Scientist: The target is a mitochondrial import inner membrane translocase subunit from Trichoderma.

Target sequence: MDMLTSAEQRTLEQRMQKRQVKEFVGAFGGLTEHCFVSCVDDFTSKSLSSKETGCLNRCVLKWMATQRRVSERFQEHNAQITQQMQK

Starting minibinder: PSKKEKKLLRIIQRIAEYGKQFLIAKRKGDKEEMEKALKALSKNSVLGFFAYMDVMLAEAENN

Computed backbone of the complex, before any changes:
């Protein structure tokens, strides 16, 4: 029944997890870059103004709501792939 | 927002502040301040990524 060695199974699982981690790393990087560029515009001070802080908070929360929709679609897709692999 | 989202927001605020500090230092040519800001950005980016993952995994568990 099991045609793969234990090492081959671990390698395949690591590849799948590594790709998912890379996607999440990219999404976090995009979130931080997008919100910084959109909200931070006062380079006369090292600290955030109240305006900049409010903008960042709104930007992050909006982005997270968008990512929740993407995450839900991603989990649905993974479930379909897992079922197909078990057939 | 949830406790995990509040943590993420605080970390992203710190990242933004260090980003400002880096760009200010770069304009001044202050390499020592650039290096300090980069170290703080690197540290807080790792913390932020894990905080981000905590939020995203909590959403997945609720589904």
């Amino acid at each position: 029944m099991d045609m793969l060695t234990s090492a081959e199974q671990r390698t395949l699982e690591q590849r799948m997890q590594k790709r998912q981690v890379k996607e999440f790393v990219g999404a976090f990087g995009g979130l931080t870059e997008h919100c910084f560029v959109s909200c931070v515009d006062d380079f006369t001070s090292k600290s955030l103004s109240s305006k900049e802080t409010g903008c960042l908070n709104r930007c992050v929360l909006k982005w997270m709501a968008t990512q929740r929709r993407v995450s839900e679609r991603f989990q649905e897709h993974n479930a379909q792939i897992t079922q197909q692999m078990q057939k | 927002p949830s406790k995990k989202e509040k943590k993420l927001l605080r970390i992203i605020q710190r990242i933004a502040e260090y980003g400002k500090q880096f760009l200010i230092a770069k304009r001044k040519g202050d390499k020592e301040e650039m290096e300090k800001a980069l170290k703080a950005l690197s540290k807080n980016s790792v913390l932020g990524f894990f905080a981000y993952m905590d939020v995203m995994l909590a959403e997945a568990e609720n589904n």

Every structure and outcome here is computed, and none is measured.

In what direction, if any, would the binder substitutions F49M and N63K move binding?

Colleague: Predicted binding stays about where it is. M49 keeps the phenylalanine's contacts with target F24, V25 and F28 and adds L4, while K63 forms a salt bridge with target E72. These additions bring no clear benefit, so the starting design remains our reference.

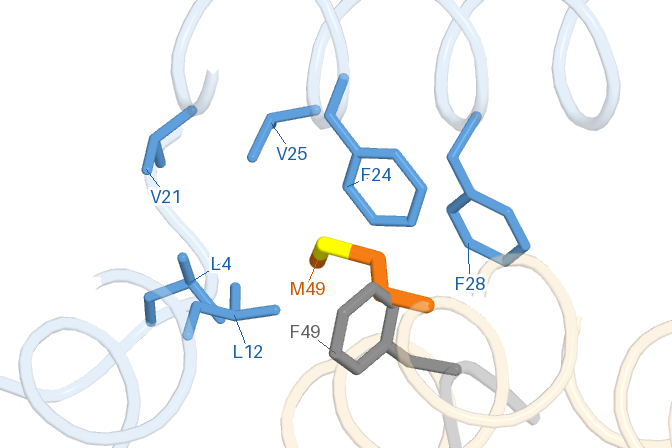
F49M near target F24, V25 and F28, with the old side chain gray, the new one orange and target residues blue. Each close-up shows one of several predicted models, with close polar atoms joined by dashes; the description keeps to bonds found in a majority of the models.

Scientist: Is the design with E17V and M53D worse at binding than the reference?

Colleague: Yes, it is predicted to be worse. V17 still touches target L48 and D53 still touches target F24, but aspartate puts a charge against an aromatic face, which may be costly. Binder E5 also loses its salt bridge to target R68.

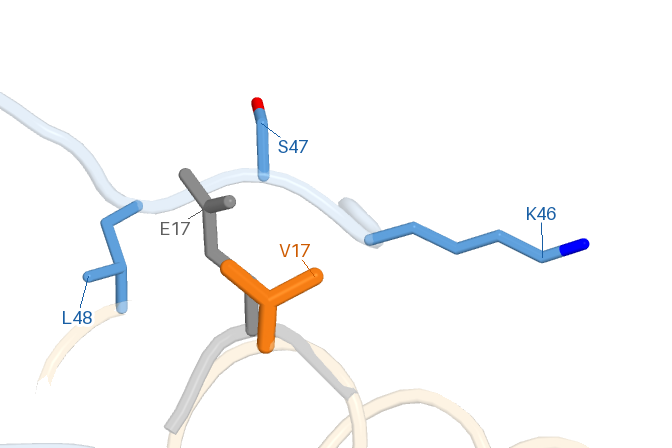
E17V beside target K46, S47 and L48.

Scientist: Characterise the effect of K20L, Q21W and Y52Q.

Colleague: Very unfavourable: modelled binding suffers greatly. Binder K20 hydrogen-bonds to the target backbone at D42, S45 and S47 and pairs with target E52, none of which leucine can do. W21 stays against target K46, while Q52 gives up the tyrosine's packing with target F28 and L31. Either loss could contribute.

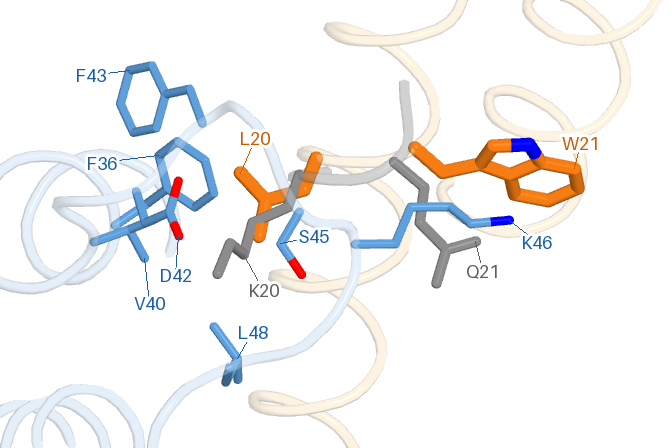
K20L and Q21W with target F36, D42, F43, S45 and K46.

Scientist: Are Y52H and A60G together affinity-enhancing, affinity-reducing or affinity-neutral?

Colleague: Affinity-reducing, by prediction. The tyrosine spans target F28, L31 and M64, whereas the smaller, more polar histidine reaches only F28. Binder A60 has little contact to lose, though glycine may loosen its helix.

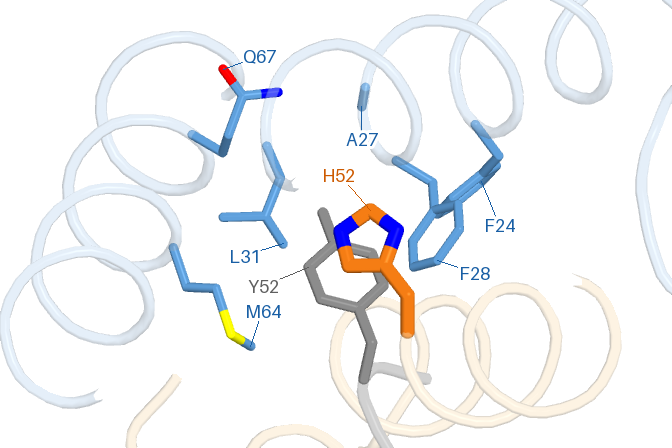
Y52H among target F28, L31 and M64.

Scientist: What is the binding outcome of F49L with L57I?

Colleague: Improved predicted binding, making this the new reference. L49 retains target F24, V25 and F28 and adds L12, while binder V46 and F50 gain contacts around target E8 to L12. Position 57 has no lasting target contact before or after, so a better fit by leucine at 49 is plausible, though not isolated.

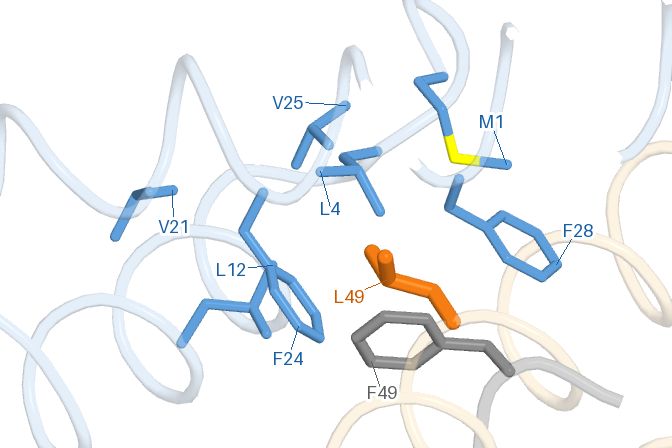
F49L with target L12, F24, V25 and F28.

Scientist: Would I12K, F50R and M53G disrupt binding?

Colleague: Yes, severely, in the prediction, and no reliable bound arrangement emerges. In the reference, binder I12 lies against target F28 and V60, F50 against T11 and L12, and M53 against L12, R15 and F24. Charges and a glycine probably suit these largely nonpolar contacts poorly.

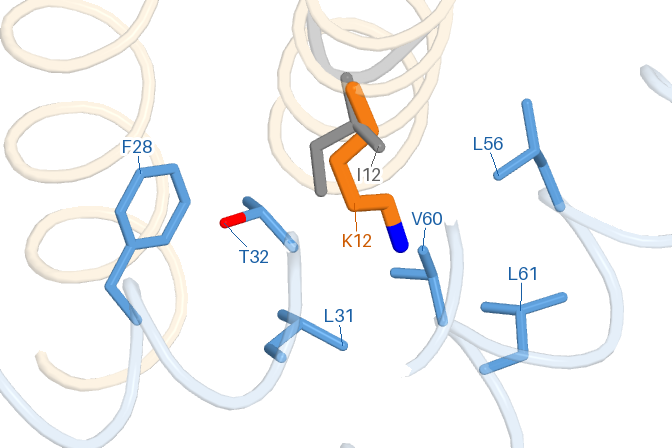
I12K laid onto the reference pose, near target F28, L31 and V60.

Scientist: Which way, if any, would Q21E and L49N move binding?

Colleague: Downward, as modelled. E21 still rests on target K46, but N49 keeps only F28 of the leucine's target partners. A polar amide seems a poor match for that hydrophobic patch.

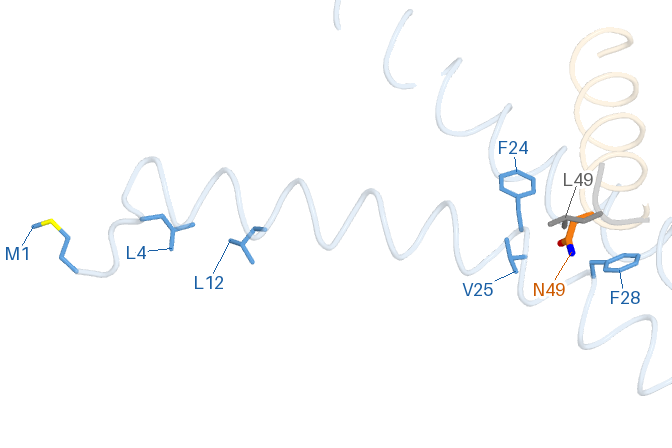
L49N near target L12, F24, V25 and F28.

Scientist: Does the design with A16N and M53K bind worse than the reference?

Colleague: Yes, it is expected to be far worse, and the binder cannot be placed with confidence. Binder A16 fits against target F36 and L48, where asparagine may lack room. K53 could also be repelled by target R15, which the methionine touches.

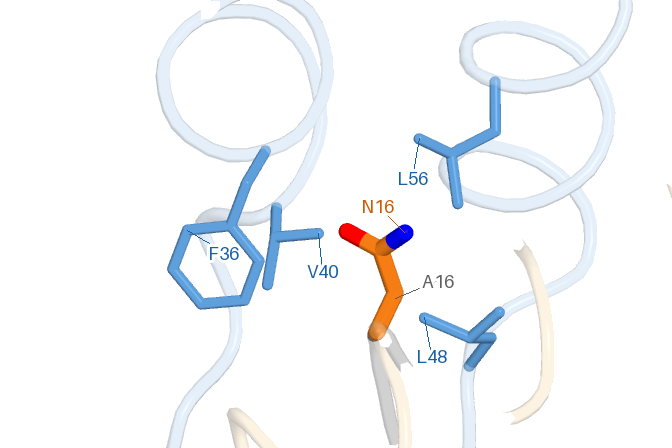
A16N with target F36, V40, L48 and L56.

Scientist: How would you characterise the effect of I15A and Y52N?

Colleague: Strongly unfavourable for predicted binding, with no trustworthy pose. Binder I15 contacts target F28, and Y52 covers target F24, F28 and M64. Shrinking both presumably strips away much of the hydrophobic packing there.

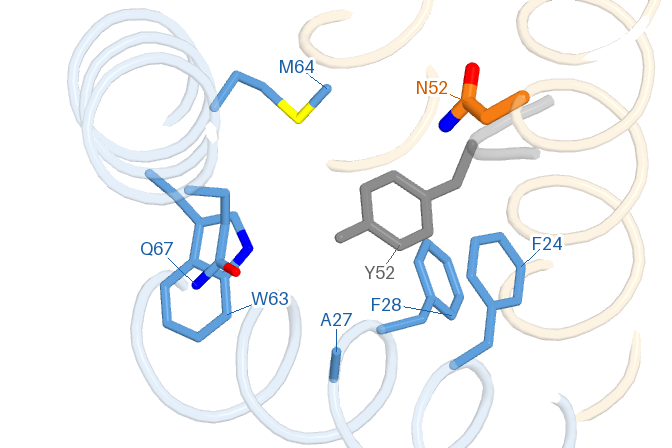
Y52N laid onto the reference pose, beside target F24, F28 and M64.

Scientist: Categorise G19K with F50Y: does it enhance affinity, reduce it or neither?

Colleague: It enhances computed affinity, and both substitutions are carried forward. Where glycine only grazes target F36, K19 packs against it and forms a salt bridge with target E33. Y50 lets go of target T11 and L12, so the lysine is the likelier source of the gain.

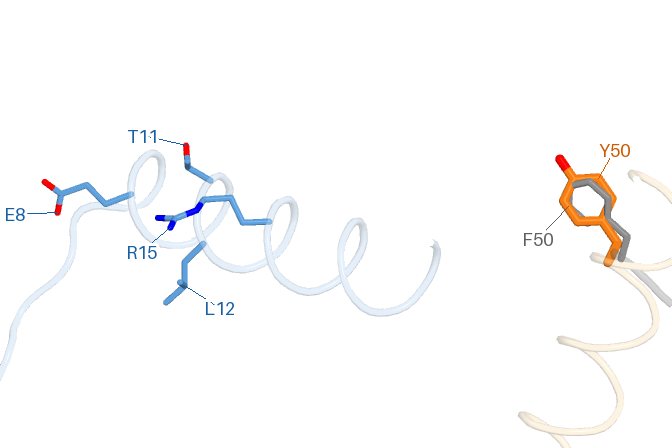
F50Y with target E8, T11, L12 and R15.

Scientist: Characterise the binding outcome of L9A, Q13N and V55A.

Colleague: Binding is predicted to improve, and this becomes the reference. N13 keeps the hydrogen bond to target N57 and trades target T53 for L56. A9 retains only target V60, which binder L8 now also reaches, and A55 just brushes target M64. Smaller side chains may let the helices settle better, but the contacts alone do not explain the gain.

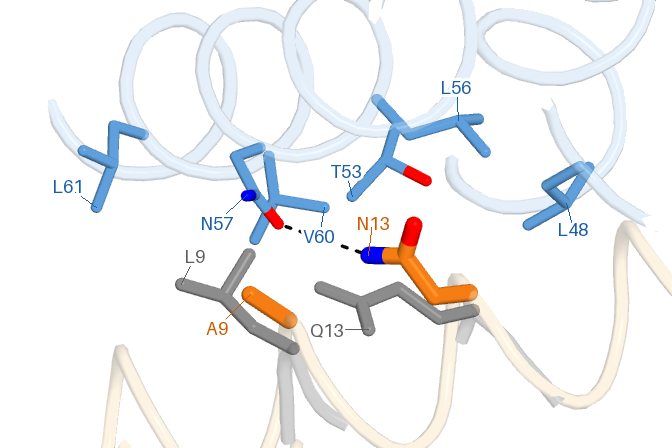
Q13N and L9A along target L48, L56, N57 and V60.

Scientist: Would K19E, E33Y and L49H in the binder disrupt binding?

Colleague: Yes, modelled binding weakens. E19 loses the salt bridge and puts a like charge near target E33. H49 gains a hydrogen bond to the backbone of target V25, but brings polarity to a greasy patch. The binder's own position 33 hardly meets target K46 in either form.

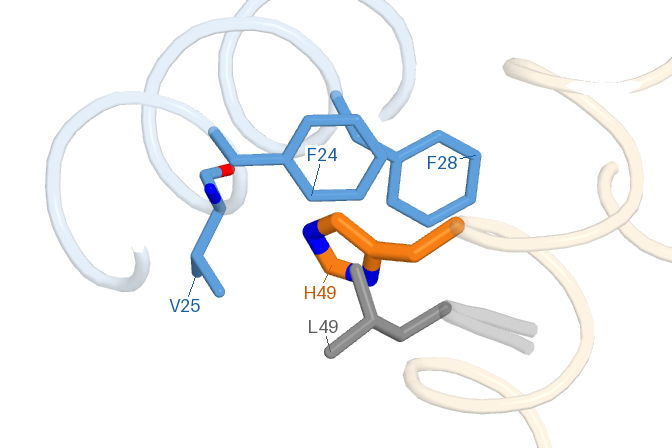
L49H beside target F24, V25 and F28.

Scientist: In what direction, if any, would R27M and S45L shift binding?

Colleague: Neither way; the prediction is about level. M27 only skims target F43, and L45 skims target F28 and T32. Both seem too peripheral for the added hydrophobicity to count, and the reference stands.

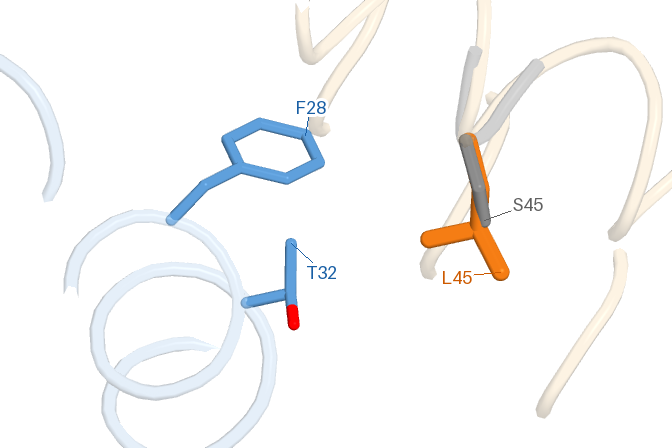
S45L near target F28 and T32.

Scientist: Is the design with L49E and Y52W a worse binder than the reference?

Colleague: Yes, far worse by prediction. W52 contacts the target broadly, adding W63, Q67 and a hydrogen bond to the F24 backbone, but E49 sets a carboxylate against target V25 and F28. Binder A9, E17 and K20 each lose some contact too. The misplaced charge, the bulkier ring or both may be responsible.

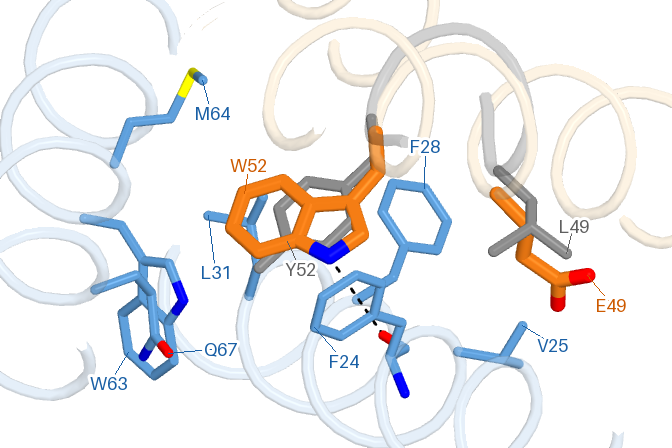
Y52W and L49E among target F24, V25, F28, W63 and M64.

Scientist: Characterise the effect of R27I, M53A and E59R.

Colleague: Neutral: expected binding is about the same, so the reference is kept. Position 27 stays off the target, and A53 still reaches target F24. R59 forfeits the salt bridge to target R68, which suggests that pairing is dispensable, unless the other substitutions compensate.

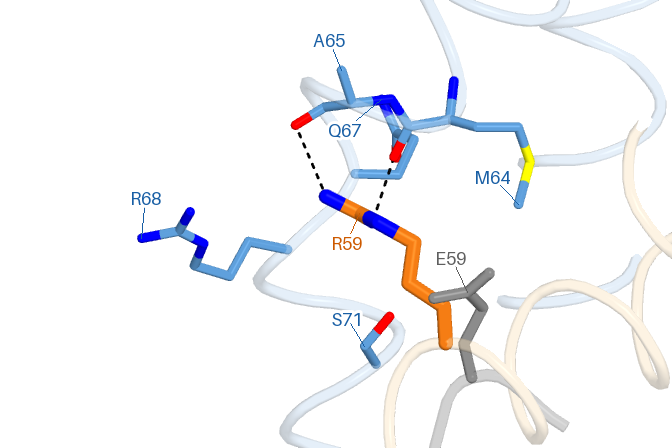
E59R near target M64, A65 and R68.

Scientist: How would you categorise L8I with L49M for affinity?

Colleague: As affinity-reducing in the prediction. I8 holds target M64 but loses V60, while M49 keeps the leucine's partners, target V25 and F28. Binder Y52 also slips off target L31, and M56 off target M64. Side-chain shape appears to matter even when the chemistry is conserved.

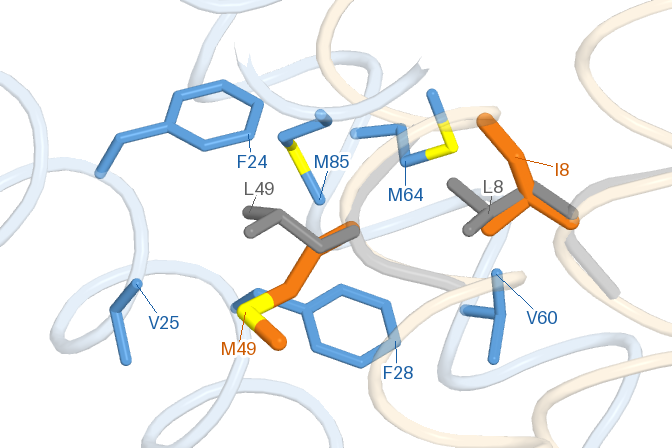
L49M and L8I with target V25, F28, V60 and M64, the old binder laid onto the new pose.

Scientist: Would A16S, E33G and A55V in the binder disrupt binding?

Colleague: Yes, predicted binding falls sharply, leaving no dependable pose. Serine brings a hydroxyl to where A16 meets target F36 and L56, and G33 may destabilise the binder's second helix. V55 is a less likely culprit, since earlier references carry it.

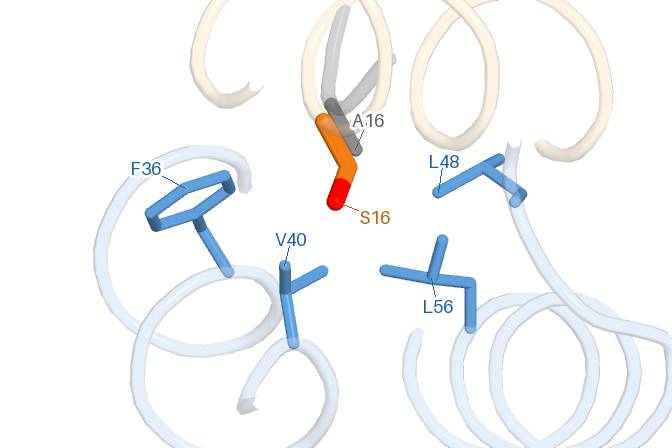
A16S laid onto the reference pose, near target F36, L48 and L56.

Scientist: Which design is best overall?

Colleague: The one combining F49L, L57I, G19K, F50Y, L9A, Q13N and V55A. It is predicted to bind far better than the start, with a confidently modelled interface.

Its sequence: PSKKEKKLARIINRIAEYKKQFLIAKRKGDKEEMEKALKALSKNSVLGLYAYMDAMIAEAENN

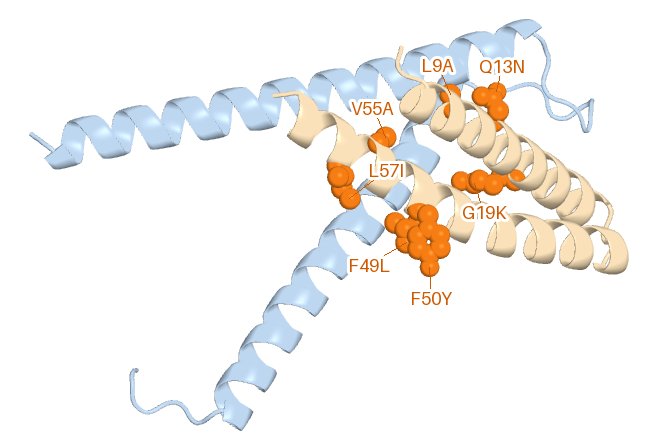
The whole final complex, with the target pale blue, the binder pale orange and side chains that differ from the start as orange spheres.

Scientist: What does this target want from a binder?

Colleague: The predictions favour hydrophobic cover for target F24, V25, F28, L31, V60 and M64, supplied by binder L8, I12, I15, L49 and Y52. Around target F36 and F43, they favour a small alanine at binder position 16, with L23 and I24 further along. Polar groups fit where they have partners: binder N13 with target N57, K19 with target E33, and K20 with target E52 and the backbone of the D42 to S47 loop. Alanine suffices at binder positions 9 and 55, while 27, 45 and 59 appear tolerant.

Because the substitutions come in groups, individual roles remain inferences. Still, the predictions argue against polar or charged residues at binder positions 12, 16 and 49, a charge at 53, an acid at 19, new glycines within the helices, and replacing K20 or Y52.